# Recognizing a strand edge on an archaeal NFACT domain

An exposed β-strand offers backbone hydrogen bonds that almost any other strand could satisfy, so selective recognition depends on the side chains around it. On this target, an NFACT RNA-binding domain-containing protein from Archaea, those side chains formed a patchwork of aromatic, basic and acidic groups. An 82-residue minibinder had to complement them while keeping its own strand in register. All structures described here, and every gain, loss or tie, were computational estimates rather than measurements.

Target sequence: MANFRKFTTSSGKIVLGGKSAENNEKLIKQVNPEETVLHTKAPGSPFANLKGKATKKDIKEAAVFCARYSQDWRDNKKDMIVHYFKGKDIYKNKLMPTGTFGVRKFKEITVKKEDIEKFQGEQK

Starting binder: MYKKMEIIIYLKEGWQILIGVQTFEDDPDHVAMIIILPNKKTGEQQYTIFTEISKKKAKKIIEKILKKAEEKGFYYEIYKEN

Predicted starting complex, target first:
């Protein structure tokens, strides 16, 4: 059983986060086609999966969670761009090795440094 | 050795290819990499995420992309941060 980071949004939605390349692979396999997935624009991010139907507020909170555990945050502590996309827009062809994913289309959201700093962490 | 590298390849009509590479402190032989490239036919961008790839394989992929950019006469910039 995969051991994901877990966060609950203010509306009660679950966000799962990957901890490693192998863990991210397992996370992506359980994403439903209409669900939101997030990754920072910069490399070295967890994947995050917002379970269920996403509101704009849920996506912002999930983006803060995603950014908080990224290498770019660790290194820079600045406002960050987070990409988000639907599970159905993720693809993996036979030529892509483990840990490599294609995303057909995505949207972006800027996450403010202050919001990342205030983030209280994974589900208790 | 660098902590991160960014490459921007300038295509026609303002389109760009972006390549980002991030090293790991605990694993000197691997990097995380992202590649963002346009699909002009759809107006969408393809986003490829390598959560972990060997430095050797990442170098080969980057070299192939830059060689093709050079063959087509596209300008590119490389930024490294230590």
């Amino acid at each position: 059983m995969a051991n994901f980071r877990k966060f609950t949004t203010s509306s009660g939605k679950i966000v799962l986060g990957g901890k490693s390349a192998e863990n991210n692979e397992k996370l992506i396999k359980q994403v439903n086609p209409e669900e939101t997935v997030l990754h920072t624009k910069a490399p070295g991010s967890p994947f995050a999966n917002l379970k269920g139907k996403a509101t704009k507020k849920d996506i912002k909170e999930a983006a803060v969670f995603c950014a908080r555990y990224s290498q770019d945050w660790r290194d820079n502590k600045k406002d960050m761009i987070v990409h988000y996309f639907k599970g159905k827009d993720i693809y993996k062809n036979k030529l892509m090795p483990t840990g490599t994913f294609g995303v057909r289309k995505f949207k972006e959201i800027t996450v403010k440094k202050e919001d990342i700093e205030k983030f209280q962490g994974e589900q208790k | 050795m660098y902590k991160k590298m960014e490459i921007i390849i300038y295509l026609k009509e303002g389109w760009q290819i972006l390549i980002g590479v991030q090293t790991f402190e605990d694993d000197p032989d691997h990097v995380a990499m992202i590649i963002i490239l346009p699909n002009k036919k759809t107006g969408e961008q393809q986003y490829t995420i390598f959560t972990e790839i060997s430095k050797k394989k990442a170098k080969k992929i980057i070299e192939k992309i830059l060689k093709k950019a050079e063959e087509k006469g596209f300008y590119y910039e490389i930024y490294k941060e230590n």

In the starting model, the binder's fourth strand paired with the target's backbone at Phe101 and Val103, and the following loop reached the target's Gly99. Neighboring binder strands covered the target's Pro43. Each design was made from, and compared with, the best so far, called the working design.

## 1. Q45D and I49K

Within the binder, Q45D and I49K together sharply decreased predicted affinity. Binder Gln45 had rested against the target's Phe106, while Ile49 had met the target's His39 and Phe47 and shared a backbone hydrogen bond with Phe101. The variant could not be placed reliably. Burying charge beside aromatic rings was a plausible cost, but either mutation could have been responsible.

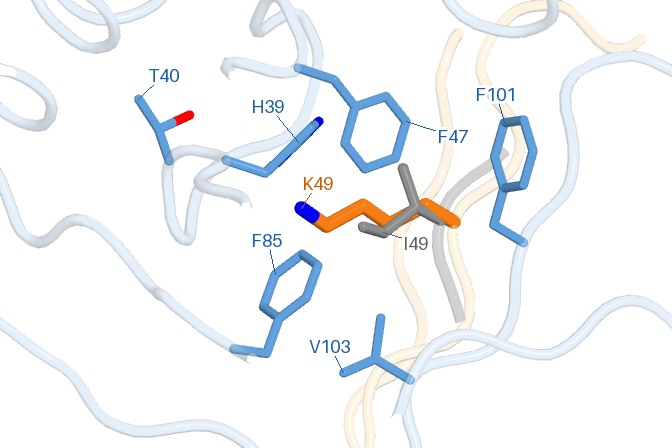
I49K laid onto the earlier pose near target His39, Phe47 and Phe101, with the old side chain gray, the new one orange and target residues blue. Dashes in these pictures mark polar contacts in a single prediction; some don't hold up in repeat predictions, and the text doesn't count them.

## 2. V21P and I34A

Following V21P and I34A, the complex was predicted to be less stable. Binder Ile34, in the third strand, had leaned on the target's Pro43, which Val21 in the second only grazed. No dependable binding arrangement emerged. Alanine may have removed useful nonpolar surface, or proline may have distorted the sheet.

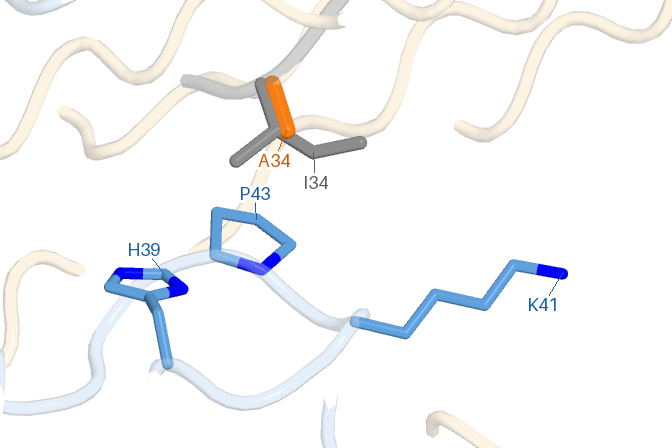
I34A with target His39, Lys41 and Pro43.

## 3. Q45N

Q45N gave a binder predicted to be about as tight as the working design. Asparagine kept the amide on a shorter side chain and still lay against the target's Phe106, suggesting that this contact did not need glutamine's reach. The mutation was not retained.

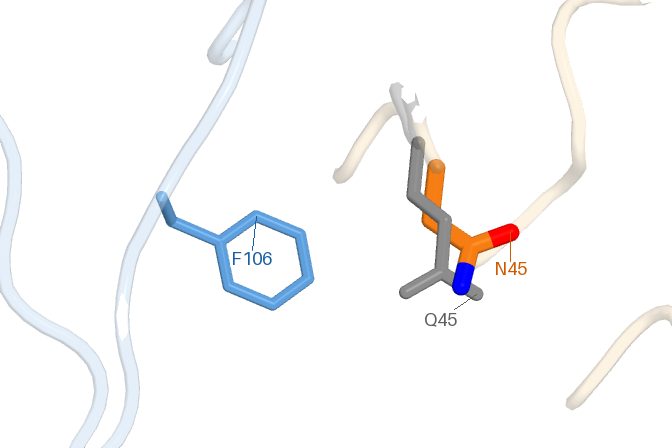
Q45N with target Phe106.

## 4. Q46E

With Q46E, binding was expected to increase greatly. Binder Gln46, in the fourth strand, had only brushed the target's Tyr91, Val103 and Arg104, whereas glutamate settled against Arg104. Elsewhere, binder Lys3 gained a salt bridge to the target's Asp75. A negative charge beside arginine probably helped, although no salt bridge appeared between those two. This became the working design.

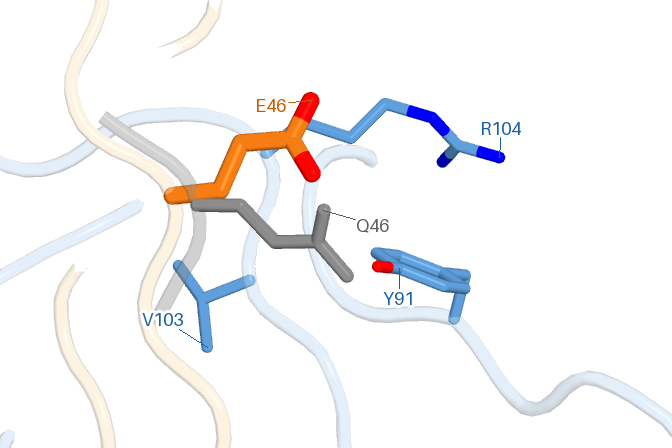
Q46E with target Tyr91, Val103 and Arg104.

## 5. K4Q and A32S

K4Q with A32S likely disfavored complex formation, according to the prediction. Binder Lys4, in the first strand, had formed a salt bridge with the target's Asp72, which neutral glutamine scarcely reached. Ser32 exchanged alanine's contact with the target's Pro43 for a hydrogen bond to the backbone of target Gly44. The new bond apparently did not repay the losses, whose separate costs were unknown.

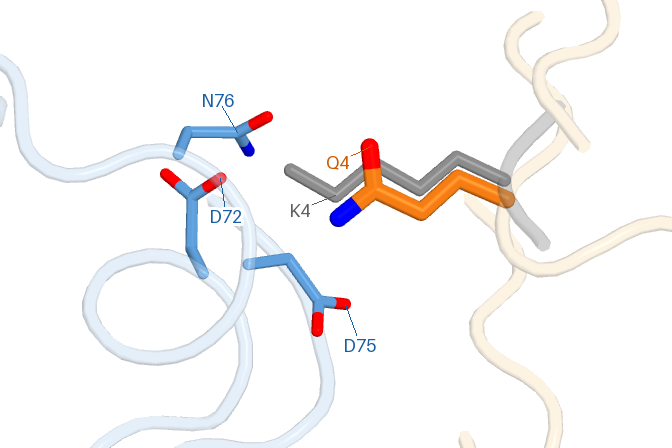
K4Q with target Asp72, Asp75 and Asn76.

## 6. Q45N and T48I

Under Q45N and T48I, modelled binding was better. Binder Asn45 kept the contact with the target's Phe106. Thr48 had skimmed the target's Met96, and isoleucine, also β-branched but wholly nonpolar, fitted against it. Since Q45N alone had been neutral earlier, T48I was the likelier contributor, though it was not tested separately. Both mutations entered the working design.

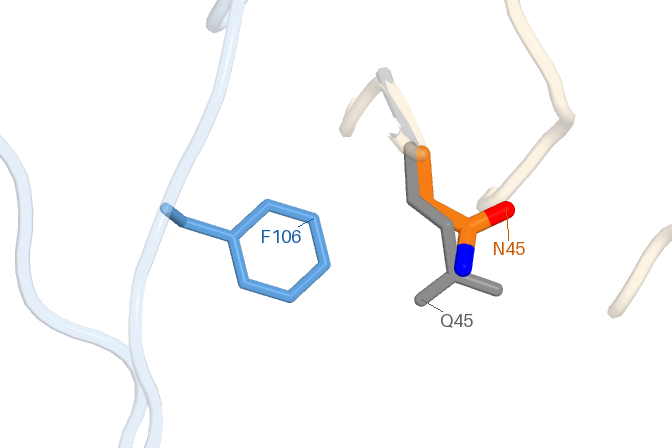
Q45N with target Phe106.

## 7. I49S

The I49S mutation greatly decreased the binder's predicted affinity. Isoleucine had supplied a hydrocarbon surface to the target's His39 and Phe47, and with serine the complex had no well-defined geometry. Serine could in principle make the same backbone bond to target Phe101, so the result suggested that strand pairing needed support from a sizeable nonpolar side chain.

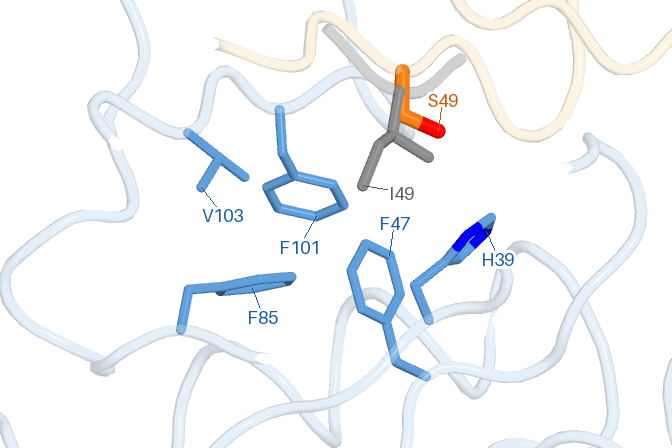
I49S laid onto the earlier pose near target His39, Phe47, Phe85 and Phe101.

## 8. I34V

Following I34V, the computed complex was about equally stable. Valine, one carbon smaller, preserved the binder's contact with the target's Pro43, which apparently required no more than a compact branched group. The working design kept isoleucine.

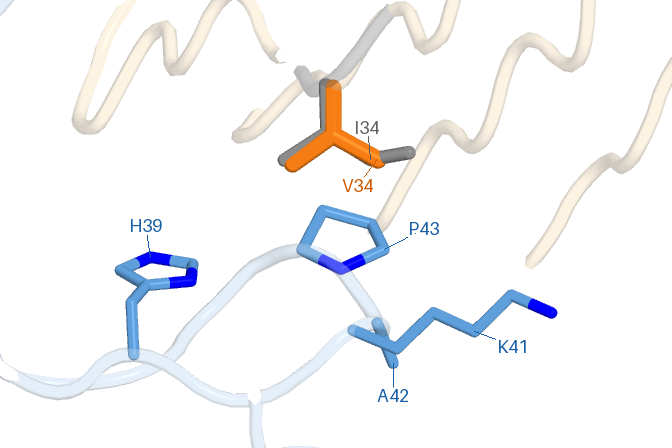
I34V with target His39, Lys41, Ala42 and Pro43.

## 9. I49P

I49P produced a binder predicted to be far looser than the working design, and its placement on the target was uncertain. Proline is nonpolar, but it lacks a backbone NH and fits poorly in a β-strand. It probably compromised both the pairing with target Phe101 and isoleucine's contacts with target His39 and Phe47.

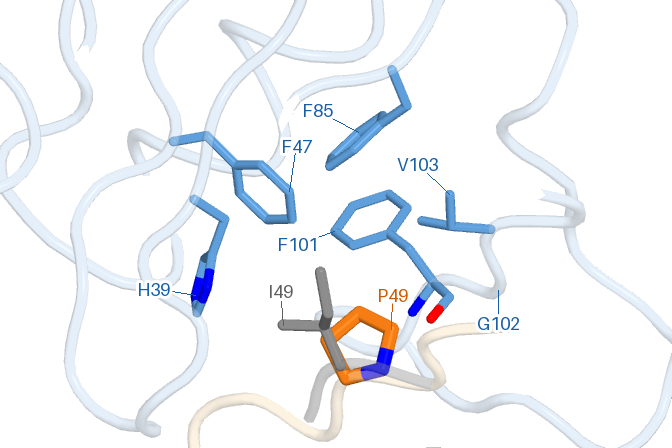
I49P laid onto the earlier pose near target His39, Phe47, Phe101 and Val103.

## 10. T23A

Once T23A was introduced, binding was expected to stay roughly level. Neither threonine nor alanine at this binder loop position made lasting contact with the target. Binder Lys4 picked up a hydrogen bond to the target's Asn76 without evident benefit, and the mutation was set aside.

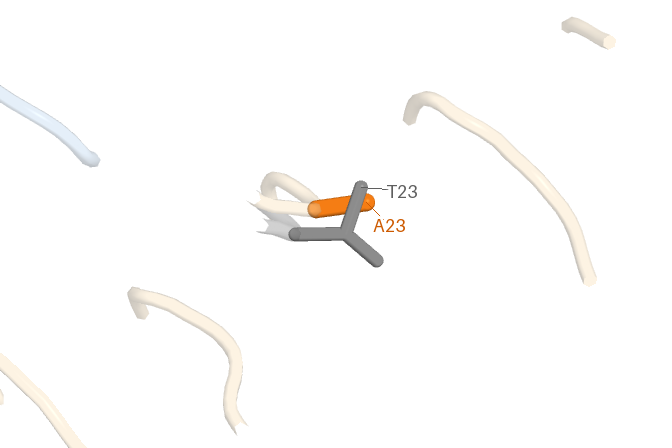
T23A, with no target residue close enough to be drawn.

## 11. Y47A

Y47A was predicted to favor complex formation strongly. Binder Tyr47, in the fourth strand, had hydrogen-bonded to the target's His39 and Thr40 backbone while lying against His83, Phe85, Val103 and Phe106. Alanine kept only the backbone bond to Val103 and the contact with Phe106. Binder Thr51 gained a hydrogen bond to target Asn24 but left target Phe47, and binder Glu46 lost a hydrogen bond to target Tyr91.

These contacts did not readily explain the gain. The bulky ring may have crowded the site and kept the strand from seating comfortably. Y47A was carried into the working design.

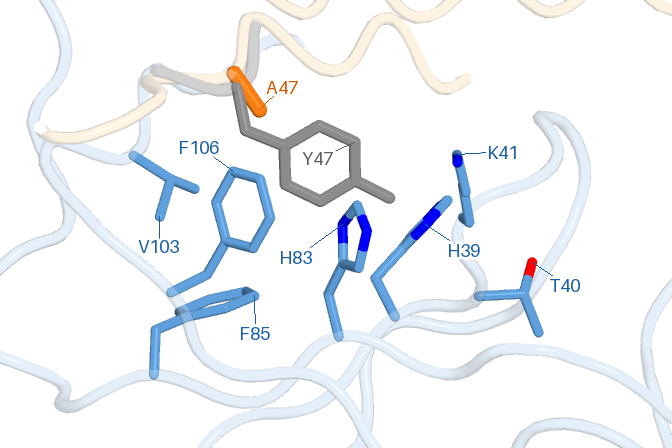
Y47A with target His39, Thr40, His83, Phe85, Val103 and Phe106.

## 12. K3R

Under K3R, predicted binding was essentially unaffected. Binder Lys3 by now made only glancing contact with the target's Asp75, and arginine, with the same charge, did likewise. Binder Glu52 came against target Ala21 to no apparent advantage. Lysine stayed.

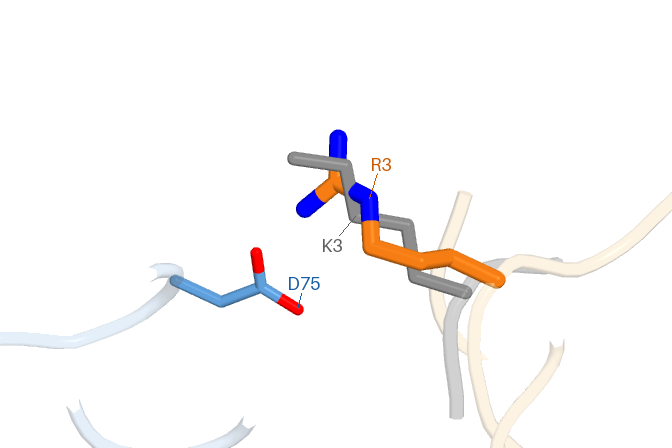
K3R with target Asp75.

## 13. E44V

Within the binder, E44V did not appreciably alter computed affinity. Glu44, in the fourth strand, had lain along the target's Lys105, whereas valine merely grazed Arg104 and Lys105. Binder Glu52 again met target Ala21. Despite the opposite charges, the glutamate–lysine contact seemed to contribute little. The mutation was not adopted.

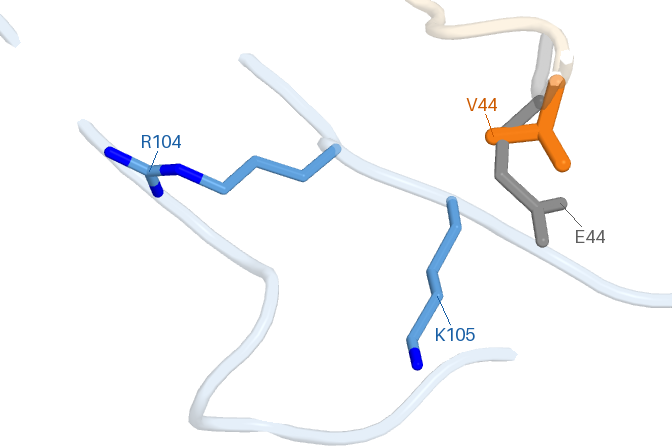
E44V with target Arg104 and Lys105.

## 14. I48W and I49S

Following I48W and I49S, the complex was predicted to be far less stable. The binder shifted to a different pose. Its Ile48 had lightly touched the target around Met96, but tryptophan lay against Pro43. Ser49 lost isoleucine's contacts with target His39, Phe47 and Phe101, and only brushed Phe106. I49S had already been damaging alone, so tryptophan offered no rescue, and its own effect remained unclear.

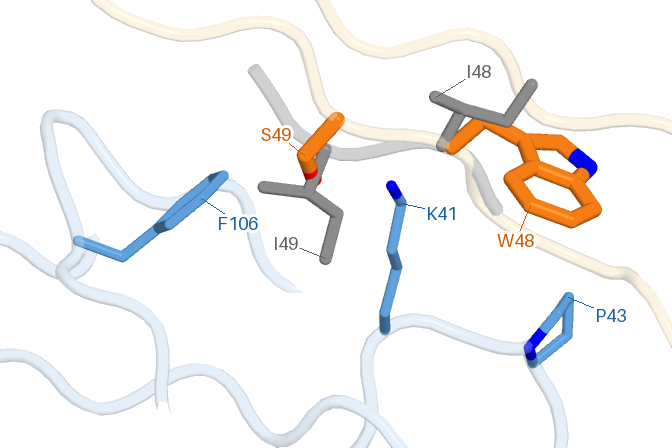
I49S and I48W with target Lys41, Pro43 and Phe106, the old binder laid onto the new pose.

## 15. N45L and I49L

N45L with I49L yielded a binder expected to be about as tight as the working design. Binder Leu45 took over the contact with target Phe106. Leu49 preserved isoleucine's interactions with target His39, Phe47 and Phe101 and also reached Phe85 and Val103, while binder Glu52 met target Ala21. Leucine appeared to be an adequate nonpolar substitute, but the extra contacts brought no net gain, and neither mutation was kept.

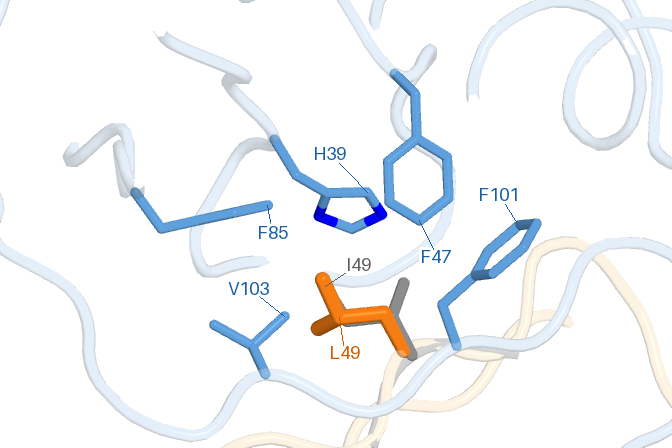
I49L with target His39, Phe47, Phe85, Phe101 and Val103.

## 16. E44D and F50Q

With E44D and F50Q, binding was expected to decrease. Binder Asp44 still met the target's Lys105, and Gln50, in the fourth strand, still met Thr100. However, binder Thr51 lost its hydrogen bond to target Asn24 and its close fit against Gly99, moving against Phe47. Given the earlier tolerance of valine at position 44, removal of the aromatic ring was the likelier cause, though it was not isolated.

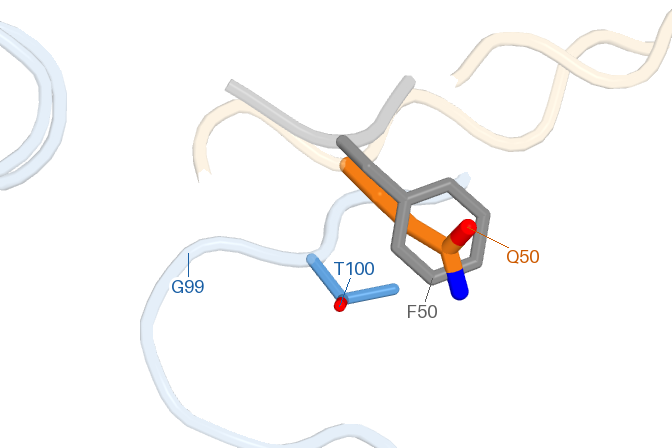
F50Q with target Gly99 and Thr100.

## 17. E46K and I49L

E46K with I49L was predicted to disfavor complex formation. Binder Leu49 repeated its broader contacts, including target Phe85 and Val103, while Lys46 remained against the target's Arg104 with the charge reversed. Because leucine had been tolerated in design 15, repulsion between lysine and arginine was the probable explanation, consistent with the effect of Q46E. The working design was unchanged.

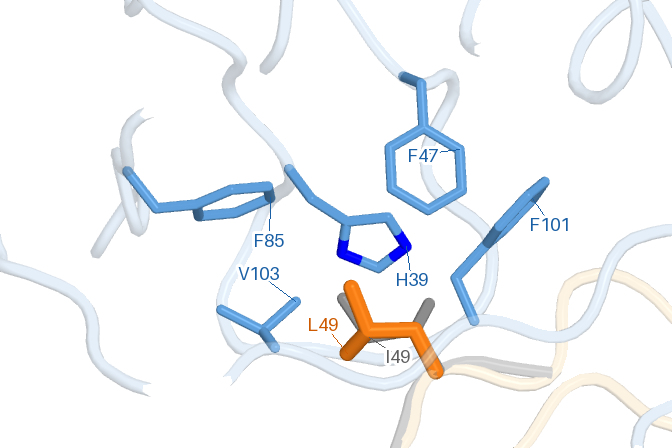
I49L with target His39, Phe47, Phe85, Phe101 and Val103.

## What the target wanted

The best binder overall was design 11, carrying Q45N, Q46E, Y47A and T48I. Its interface was modelled with confidence, and its predicted binding was far better than that of the starting design.

Final binder: MYKKMEIIIYLKEGWQILIGVQTFEDDPDHVAMIIILPNKKTGENEAIIFTEISKKKAKKIIEKILKKAEEKGFYYEIYKEN

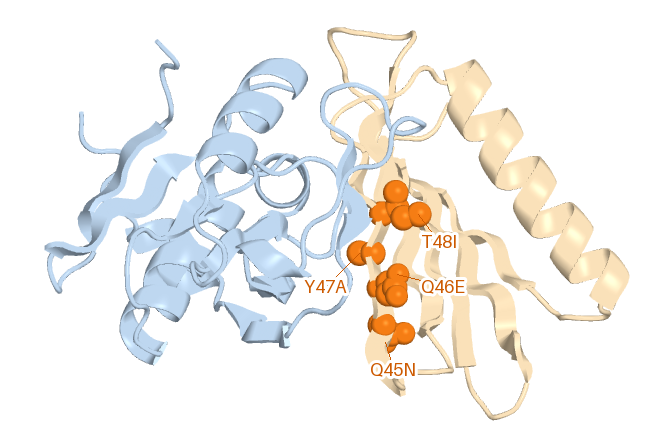
The final complex, with the target pale blue, the binder pale orange and the side chains that differ from the start shown as orange spheres.

The predictions favored a binder strand paired with the target's Phe101 and Val103, extended by the hydrogen bonds of binder Thr51 to target Gly99 and Asn24. Along that strand they favored an acid at position 46 beside target Arg104, alanine over tyrosine at 47, and isoleucine or leucine at 49 against target His39 and Phe47. Paired mutations gave weaker support for isoleucine at 48 near target Met96 and phenylalanine at 50 against target Thr100. The same held for lysine at 4 opposite target Asp72 and compact nonpolar groups at 32 and 34 over target Pro43. Binder positions 3, 23, 44 and 45 allowed some latitude.

The predictions argued most strongly against serine or proline at binder position 49, and probably against lysine there or at 46. Throughout, suitable size and charge appeared to matter more than the sheer extent of contact.